Side-chain replacements in a nanobody directed at ribosomal protein uL23

The target is large ribosomal subunit protein uL23 from the Microgenomates group, possibly a single domain of it. All structures and outcomes described here are computed, and none has been measured.

Target sequence: MLLKAVITEKTMREAKDKRYTFAVTLASTKPEIKRLVENMFGVNVIKVQTLVMPGKSRRSRRMGAETRANDWKKAVVQINSKQSIDLWKKD

Starting nanobody: QVQLVESGGGSVQAGGSLRLSCAASGQTSSISRMGWFRQAPGKEREGVAALLLEVGSAYYADSVKGRFTVSLDNAKNTVYLQMNSLKPEDTALYYCAAFVPSRRRGELLSQYTYWGQGTQVTVSA

Co-folded model of the target and the binder:
Amino acid sequence: MLLKAVITEKTMREAKDKRYTFAVTLASTKPEIKRLVENMFGVNVIKVQTLVMPGKSRRSRRMGAETRANDWKKAVVQINSKQSIDLWKKD
Amino acid sequence: QVQLVESGGGSVQAGGSLRLSCAASGQTSSISRMGWFRQAPGKEREGVAALLLEVGSAYYADSVKGRFTVSLDNAKNTVYLQMNSLKPEDTALYYCAAFVPSRRRGELLSQYTYWGQGTQVTVSA
């Protein structure tokens, strides 16, 4: 399972109620997402909700046919209310 | 145990470039996130860049976006910070830091665990 966490500084600032949104692969499971987020950020994950999102279609002149990005999974991860995702946490 | 050694600091004129290196040794497979920090005289240490190792995602402070790039050479266990278009306000002691996941009484700790000694970057006008 590969987590493509498109966490920008903006999305971290916009997190509400300690919920953070990630883009993950379709093969990602809730336990795997929990482990990955806990491992990367050092926060306790309370809840993971997922939704499958359709990939965006693109037409390519060089390929001569419509191509479609793979479907992806949206994960909303709720963490402990006393914590926050902070990439700059010192000490 | 993880040891971190920074190198590549020096003096450059404004607009110049430098490449910092952070060589990691020891139990490096346990590292999940690497960070670059800097501290100018009279100021608090601030975050500059972070790299999430398992997913390869990089994040930057607003003050350096578009000018700095963090990258990893897995074969050498070395993280780089490429600094372009340097400004006098980038002058600081730059530190490399590594985050290793750990728990205390079931609660995860989120602060960086290991720190290098720092390498000085000086940018003259």
């Amino acid at each position: 399972m590969l987590l493509k966490a498109v966490i920008t500084e903006k999305t971290m600032r916009e997190a509400k109620d300690k919920r953070y949104t990630f883009a993950v692969t379709l093969a990602s499971t809730k336990p795997e997402i929990k482990r990955l987020v806990e491992n990367m950020f050092g926060v306790n994950v309370i809840k993971v909700q997922t939704l499958v999102m359709p990939g965006k279609s693109r037409r390519s002149r060089r390929m001569g046919a419509e191509t479609r990005a793979n479907d992806w999974k949206k994960a909303v991860v709720q963490i402990n209310s006393k914590q926050s995702i902070d990439l700059w946490k010192k000490d | 145990q993880v040891q971190l050694v920074e190198s590549g600091g020096g003096s450059v004129q404004a607009g110049g470039s430098l490449r910092l290196s952070c060589a990691a040794s020891g139990q490096t497979s346990s590292i999940s996130r690497m960070g670059w920090f800097r501290q100018a005289p009279g100021k608090e240490r601030e975050g500059v860049a972070a790299l999430l190792l398992e997913v390869g995602s990089a994040y930057y402070a607003d003050s350096v976006k578009g000018r700095f790039t963090v990258s990893l050479d897995n074969a050498k266990n070395t993280v780089y910070l490429q600094m372009n278009s340097l400004k006098p306000e980038d002058t600081a002691l730059y530190y490399c830091a590594a985050f290793v996941p750990s728990r205390r009484r079931g609660e995860l700790l989120s602060q960086y665990t290991y720190w290098g000694q720092g390498t000085q970057v000086t940018v003259s006008a």

Numbering is sequential along each chain and follows no antibody scheme. The starting design sits across a helix of the target and the loops beside it. CDR1 meets target Asn39 and Met40, while CDR2 reaches from this helix to the target's N-terminal segment. CDR3 covers target Gly42 to Asn44 and follows the tail from Leu87 to Asp91, against which framework residues also rest. Each mutant is compared with the parent, the best design up to that point.

1. The predicted effect of S57T with Y59K on affinity is strongly detrimental. In the parent, both CDR2 residues hydrogen-bond to the backbone of target Ala5, and Tyr59 also lies against target Ile7, Thr8, Met12 and Leu87. The mutant cannot be placed reliably. A charged lysine may suit this largely nonpolar patch poorly, although the replacements are not separated.

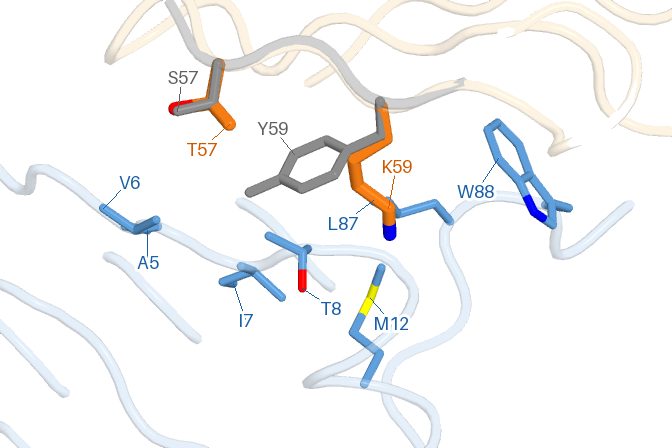
Y59K and S57T overlaid on the parent's pose near target Ala5, Ile7 and Leu87, with old side chains gray, new ones orange and target residues blue. The close-ups each come from a single predicted structure, whose polar contacts are dashed; some don't hold up in repeat predictions, and the text doesn't count them.

2. When P101G and S110A are modeled, the complex is greatly destabilized. These CDR3 positions originally touch target Asn39 and Gly42, respectively, and the mutant has no dependable binding mode. Exchanging rigid proline for glycine may loosen the loop, but the alanine could also contribute.

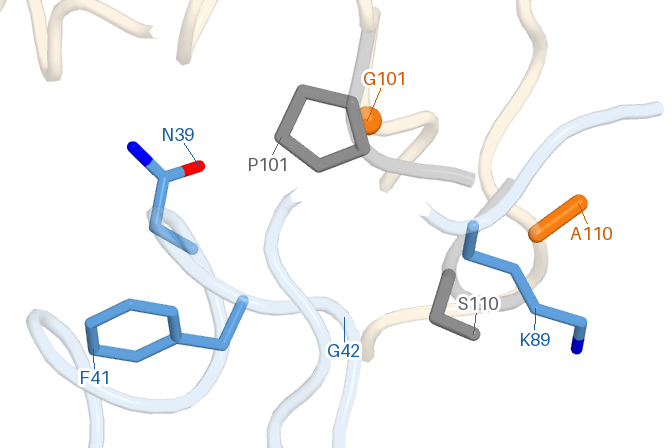
P101G and S110A overlaid on the parent's pose near target Asn39 and Gly42.

3. Against the parent, S110W with Y112V is predicted to give a much poorer binder. Tyr112 normally rests on target Trp88 and hydrogen-bonds to the main chain of target Leu87 and Lys89. The mutant's placement is uncertain. Valine lacks the ring's reach, and tryptophan may crowd target Gly42, where Ser110 fits.

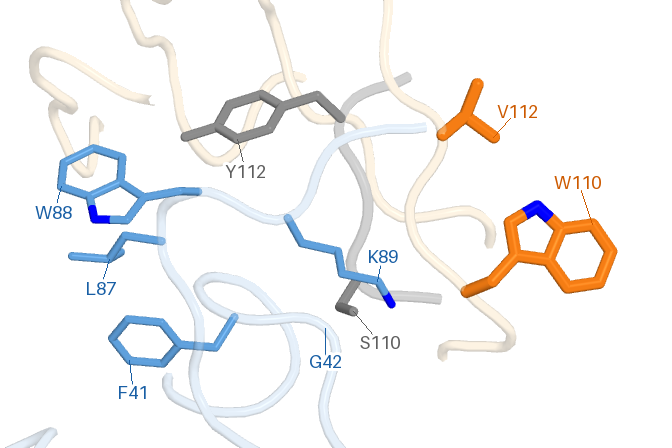
S110W and Y112V overlaid on the parent's pose near target Gly42, Leu87 and Trp88.

4. S32Q, G106N and L108Y together are expected to harm affinity severely. In the parent, Ser32 hydrogen-bonds to the backbone of target Asn39, Gly106 and Leu108 bond through their backbones to target Asn44, and Leu108 nests among target Glu38, Gly42, Val43 and Asn44. No convincing complex emerges. Each replacement adds bulk at a close contact, so crowding is plausible.

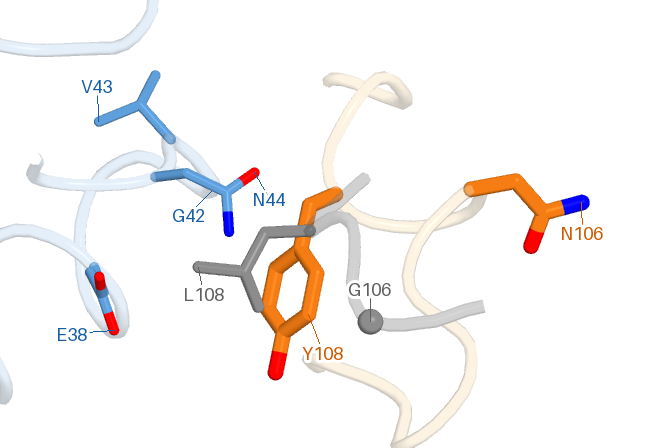
G106N and L108Y overlaid on the parent's pose near target Glu38 and Gly42 to Asn44.

5. Modeling S57V with S110G stabilizes the complex. Val57 gives up the serine's hydrogen bond to target Ala5 and makes no lasting contact. Gly110 forms a backbone-to-backbone hydrogen bond with target Gly42, which the serine only rested against. Removing the side chain may let the chains approach more closely. Both replacements are carried forward.

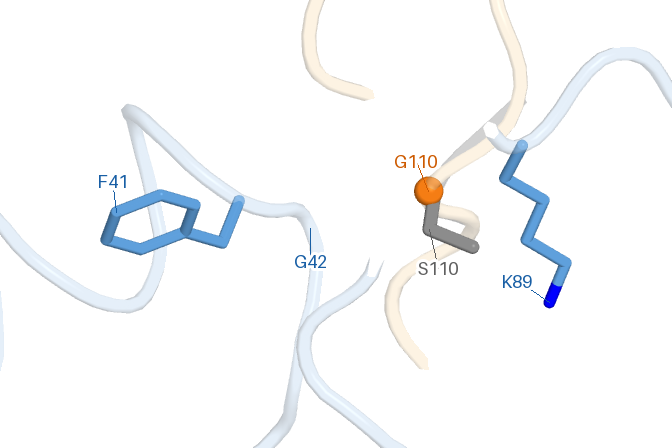
S110G beside target Phe41, Gly42 and Lys89.

6. V57A with Y59L is predicted to leave the nanobody a far weaker binder than the parent. Val57 has no stable contact to lose, whereas Tyr59 bonds to target Ala5 and covers target Ile7, Met12 and Leu87. The mutant finds no reliable position. Loss of the tyrosine is the likelier cause, since leucine is shorter and not aromatic.

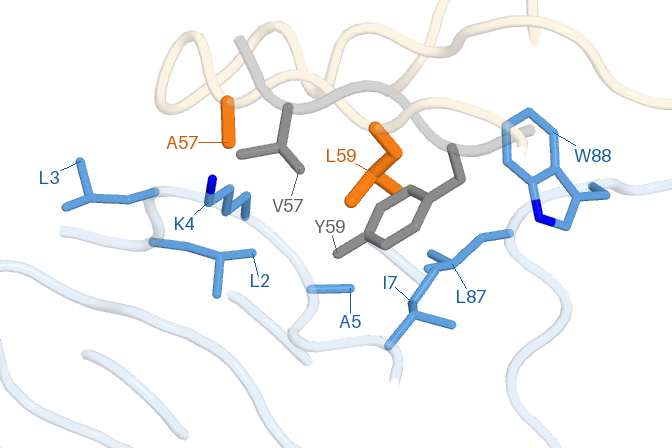
V57A and Y59L near target Ala5, Ile7 and Leu87.

7. The computed effect of S102R, G106A and T113N on affinity is beneficial. Ala106 keeps the backbone bond to target Asn44, and positions 102 and 113 make no persistent contact before or after. Elsewhere, Val55 gains contact with target Leu3, and Gln111 bonds to the backbone of target Asp91. Tyr59 loses its bond to target Ala5, and Arg103 its salt bridge with target Glu38. These contacts do not clearly explain the gain. All three replacements enter the parent.

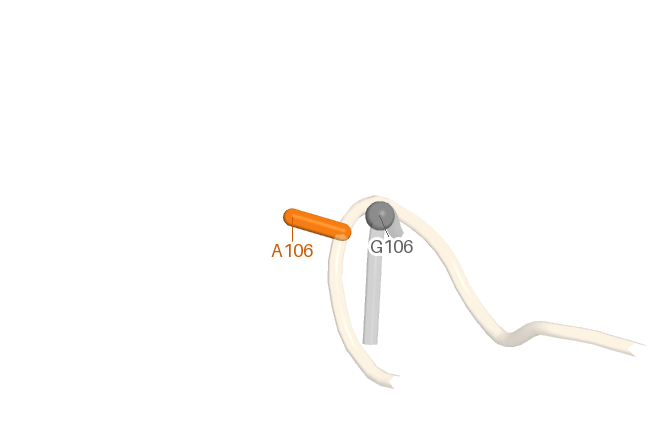
G106A, with no target residue near enough to be drawn.

8. When Y59F, L109D and Q111P are modeled, the complex is markedly destabilized. Phe59 retains the tyrosine's contacts with target Ile7 and Leu87, and position 109 still only grazes target Gly42. Pro111 loses the glutamine's contact with target Lys90 and its bond to target Asp91. Proline may distort CDR3, or the new charge may be unfavorable, but the contacts leave the cause open.

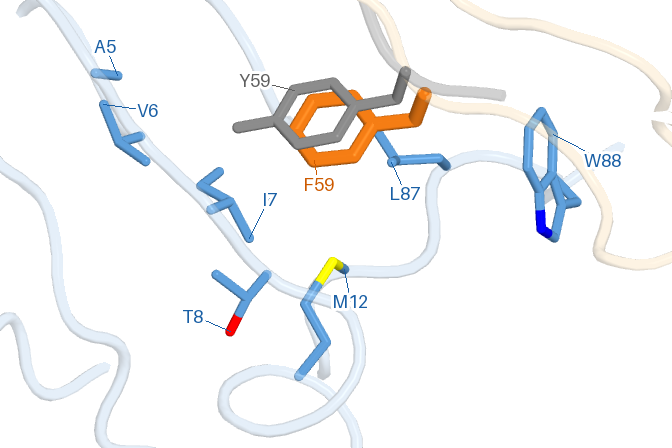
Y59F near target Ile7, Met12 and Leu87.

9. Against the parent, S32T, L53V and Q111T are predicted to leave binding about unchanged. Thr32 reproduces the serine's interactions with target Asn39, and position 53 remains without a regular partner. Thr111 still lies along target Lys89 to Asp91 but lacks the hydrogen bond to Asp91, which therefore appears dispensable. The parent is retained.

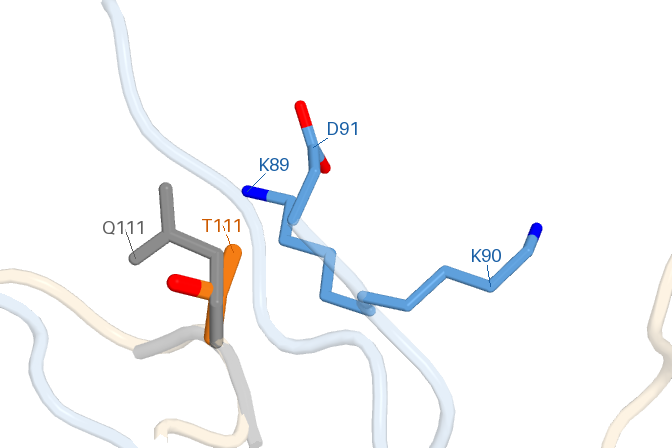
Q111T beside target Lys89, Lys90 and Asp91.

10. Q111G with Y112W is expected to benefit affinity. Gly111 only brushes the tail that the glutamine contacted. Trp112 preserves the tyrosine's interactions with target Leu87 to Lys89 and adds a backbone-to-backbone bond with target Asp91. That aspartate also gains a salt bridge from Arg102 and a contact from Asn113. Val55 shifts from target Leu3 to Leu2, and Arg45 stops resting on target Lys90. The gain may reflect a better fit of CDR3 along the tail, and both replacements are kept.

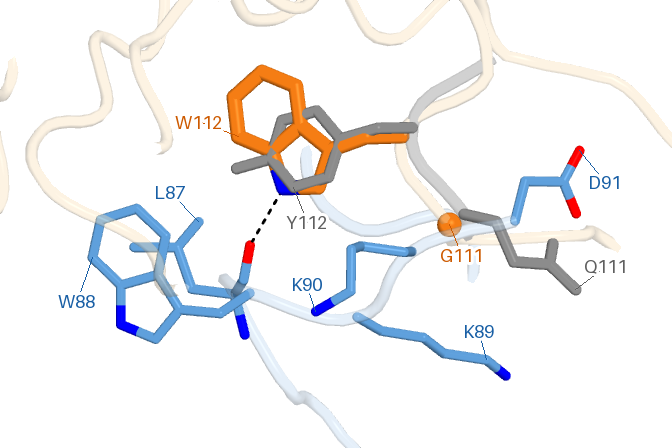
Q111G and Y112W along target Leu87 to Asp91.

11. With S32N and W112T modeled, the complex loses much of its stability. The parent's contacts at target Asn39 and along the tail give way to an uncertain arrangement. As in mutant 3, a small branched residue at 112 probably cannot cover target Trp88, although Asn32 may share responsibility.

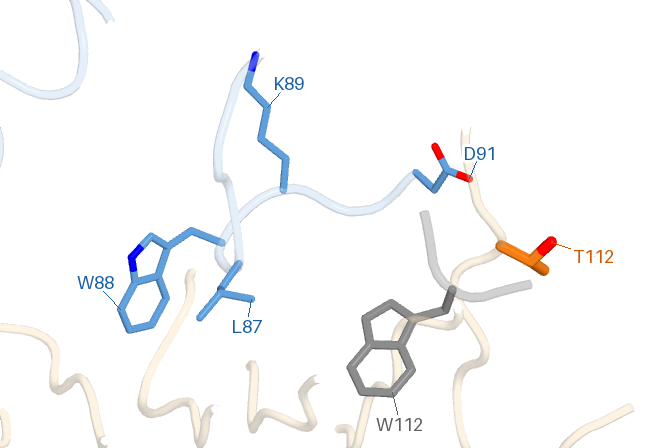
W112T near target Leu87, Trp88, Lys89 and Asp91.

12. S32T with F99L is predicted to make a much poorer binder than the parent. Thr32 keeps its hold on target Asn39, but Leu99 loses the phenylalanine's contacts with target Met40, Phe41 and Gly42. Ala50 also parts from target Leu87, and Leu108 no longer rests on target Asn44. New contacts from Arg33 and Tyr59 around target Leu87 do not compensate. Because mutant 9 tolerates Thr32, loss of the ring at 99 is the probable cause.

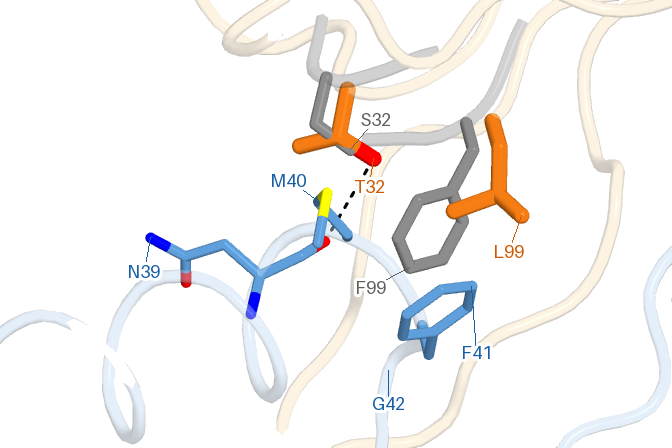
S32T and F99L beside target Asn39 to Gly42.

13. The expected effect of S32T, F99L and P101V on affinity is highly detrimental. None of the three positions maintains contact with target Asn39 to Gly42. The salt bridges from Glu54 to target Arg35 and from Arg102 to target Asp91 also disappear. The wider loss of contacts relative to mutant 12 suggests that Pro101 helps seat the nanobody on the helix.

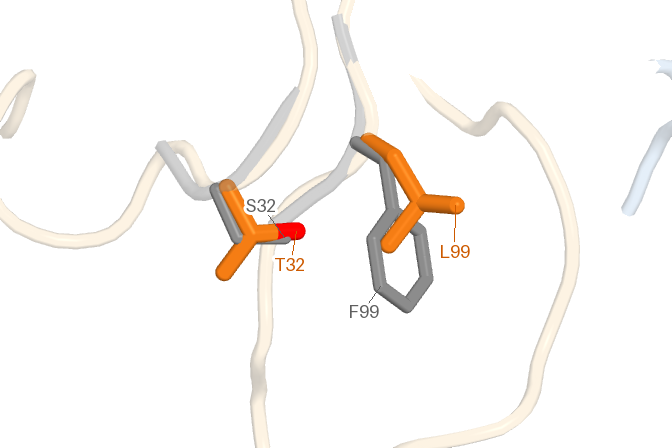
S32T and F99L with the parent overlaid on the mutant's pose, and no target residue near enough to be drawn.

14. When F99W and R102S are modeled, the complex is severely destabilized and its geometry becomes uncertain. Tryptophan may be too large for the space Phe99 occupies against target Met40 to Gly42. Serine also cannot supply the salt bridge to target Asp91, although earlier parents form a complex with Ser102.

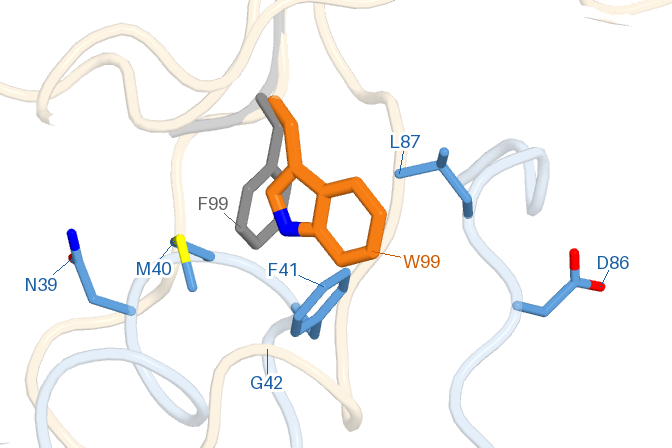
F99W overlaid on the parent's pose near target Met40, Phe41 and Gly42.

15. Against the parent, R33Y with P101G is predicted to yield a far weaker binder. Arg33 normally bonds to the backbone of target Met40 while Pro101 touches target Asn39, and the mutant has no credible placement. Tyrosine may be unable to reproduce the arginine's bond, and glycine may again loosen CDR3.

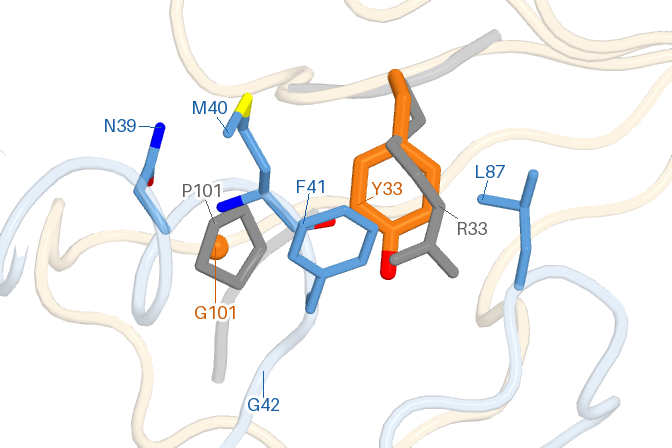
R33Y and P101G overlaid on the parent's pose near target Asn39 and Met40.

16. Essentially no effect on affinity is expected from S32T with W112Y. Thr32 again matches serine at target Asn39. Tyr112 keeps all the tryptophan's interactions, including the backbone bond to target Asp91. Either ring thus seems adequate, and the gain in mutant 10 may owe more to Gly111. The parent stands.

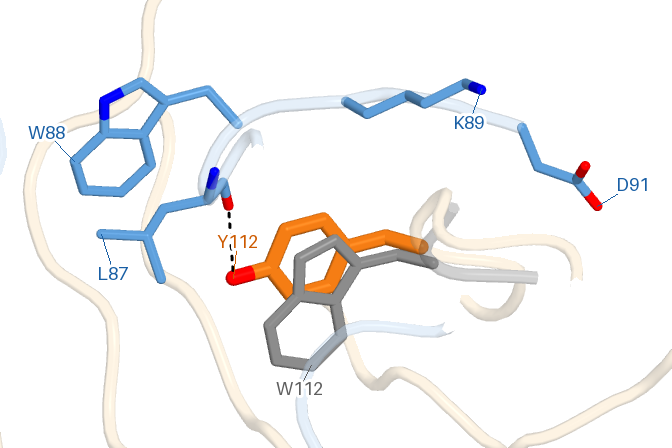
W112Y beside target Leu87, Trp88, Lys89 and Asp91.

17. Modeling S32Y with A50Y greatly destabilizes the complex. In the parent, Ser32 lies close against target Asn39, and Ala50 against target Leu87 and Trp88. The mutant cannot be positioned with confidence, plausibly because a tyrosine ring does not fit at one or both sites.

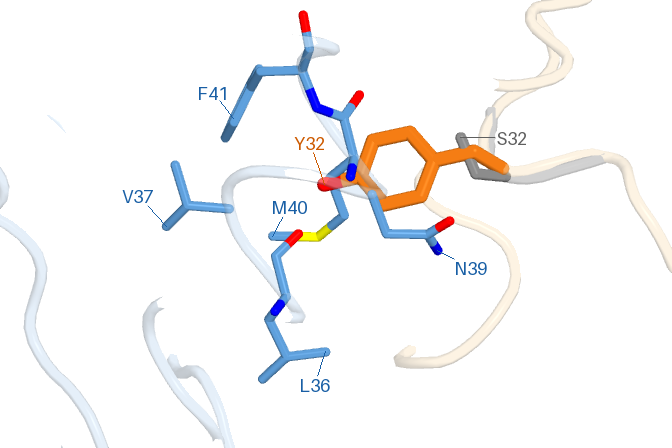
S32Y overlaid on the parent's pose near target Leu36, Asn39 and Met40.

The best design overall is mutant 10, which carries S57V, S102R, G106A, S110G, Q111G, Y112W and T113N. It is predicted to bind far better than the starting nanobody, with a confidently modeled interface.

Final nanobody: QVQLVESGGGSVQAGGSLRLSCAASGQTSSISRMGWFRQAPGKEREGVAALLLEVGVAYYADSVKGRFTVSLDNAKNTVYLQMNSLKPEDTALYYCAAFVPRRRRAELLGGWNYWGQGTQVTVSA

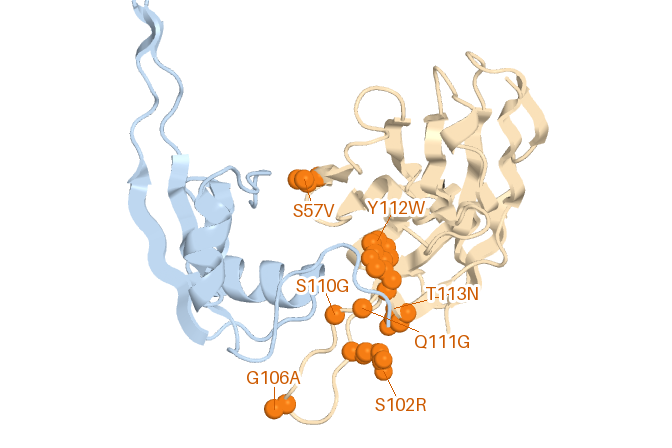
The whole final complex, with the target pale blue, the nanobody pale orange and side chains that differ from the start as orange spheres.

Against this target, the predictions favor aromatic residues at the main nonpolar contacts: phenylalanine at binder position 99 over target Met40 to Gly42, and tryptophan or tyrosine at 112 on target Trp88. Tyr59, near target Leu87, is also best retained. At the helix they favor serine or threonine at 32, together with Arg33, Pro101 and the salt bridge from Glu54 to target Arg35. Small residues suit the close approaches, with Ala50 at target Leu87 and Trp88, and glycine at 110 and 111. CDR3 then forms backbone hydrogen bonds with target Gly42, Asn44, Lys89 and Asp91, while Leu108 packs beside target Val43 and Arg102 pairs with target Asp91.

The predictions disfavor bulky residues at 32, 50, 108 and 110, small branched residues at 112, and replacement of Phe99 or Pro101. Since every mutant combines replacements, these preferences for individual positions remain inferences.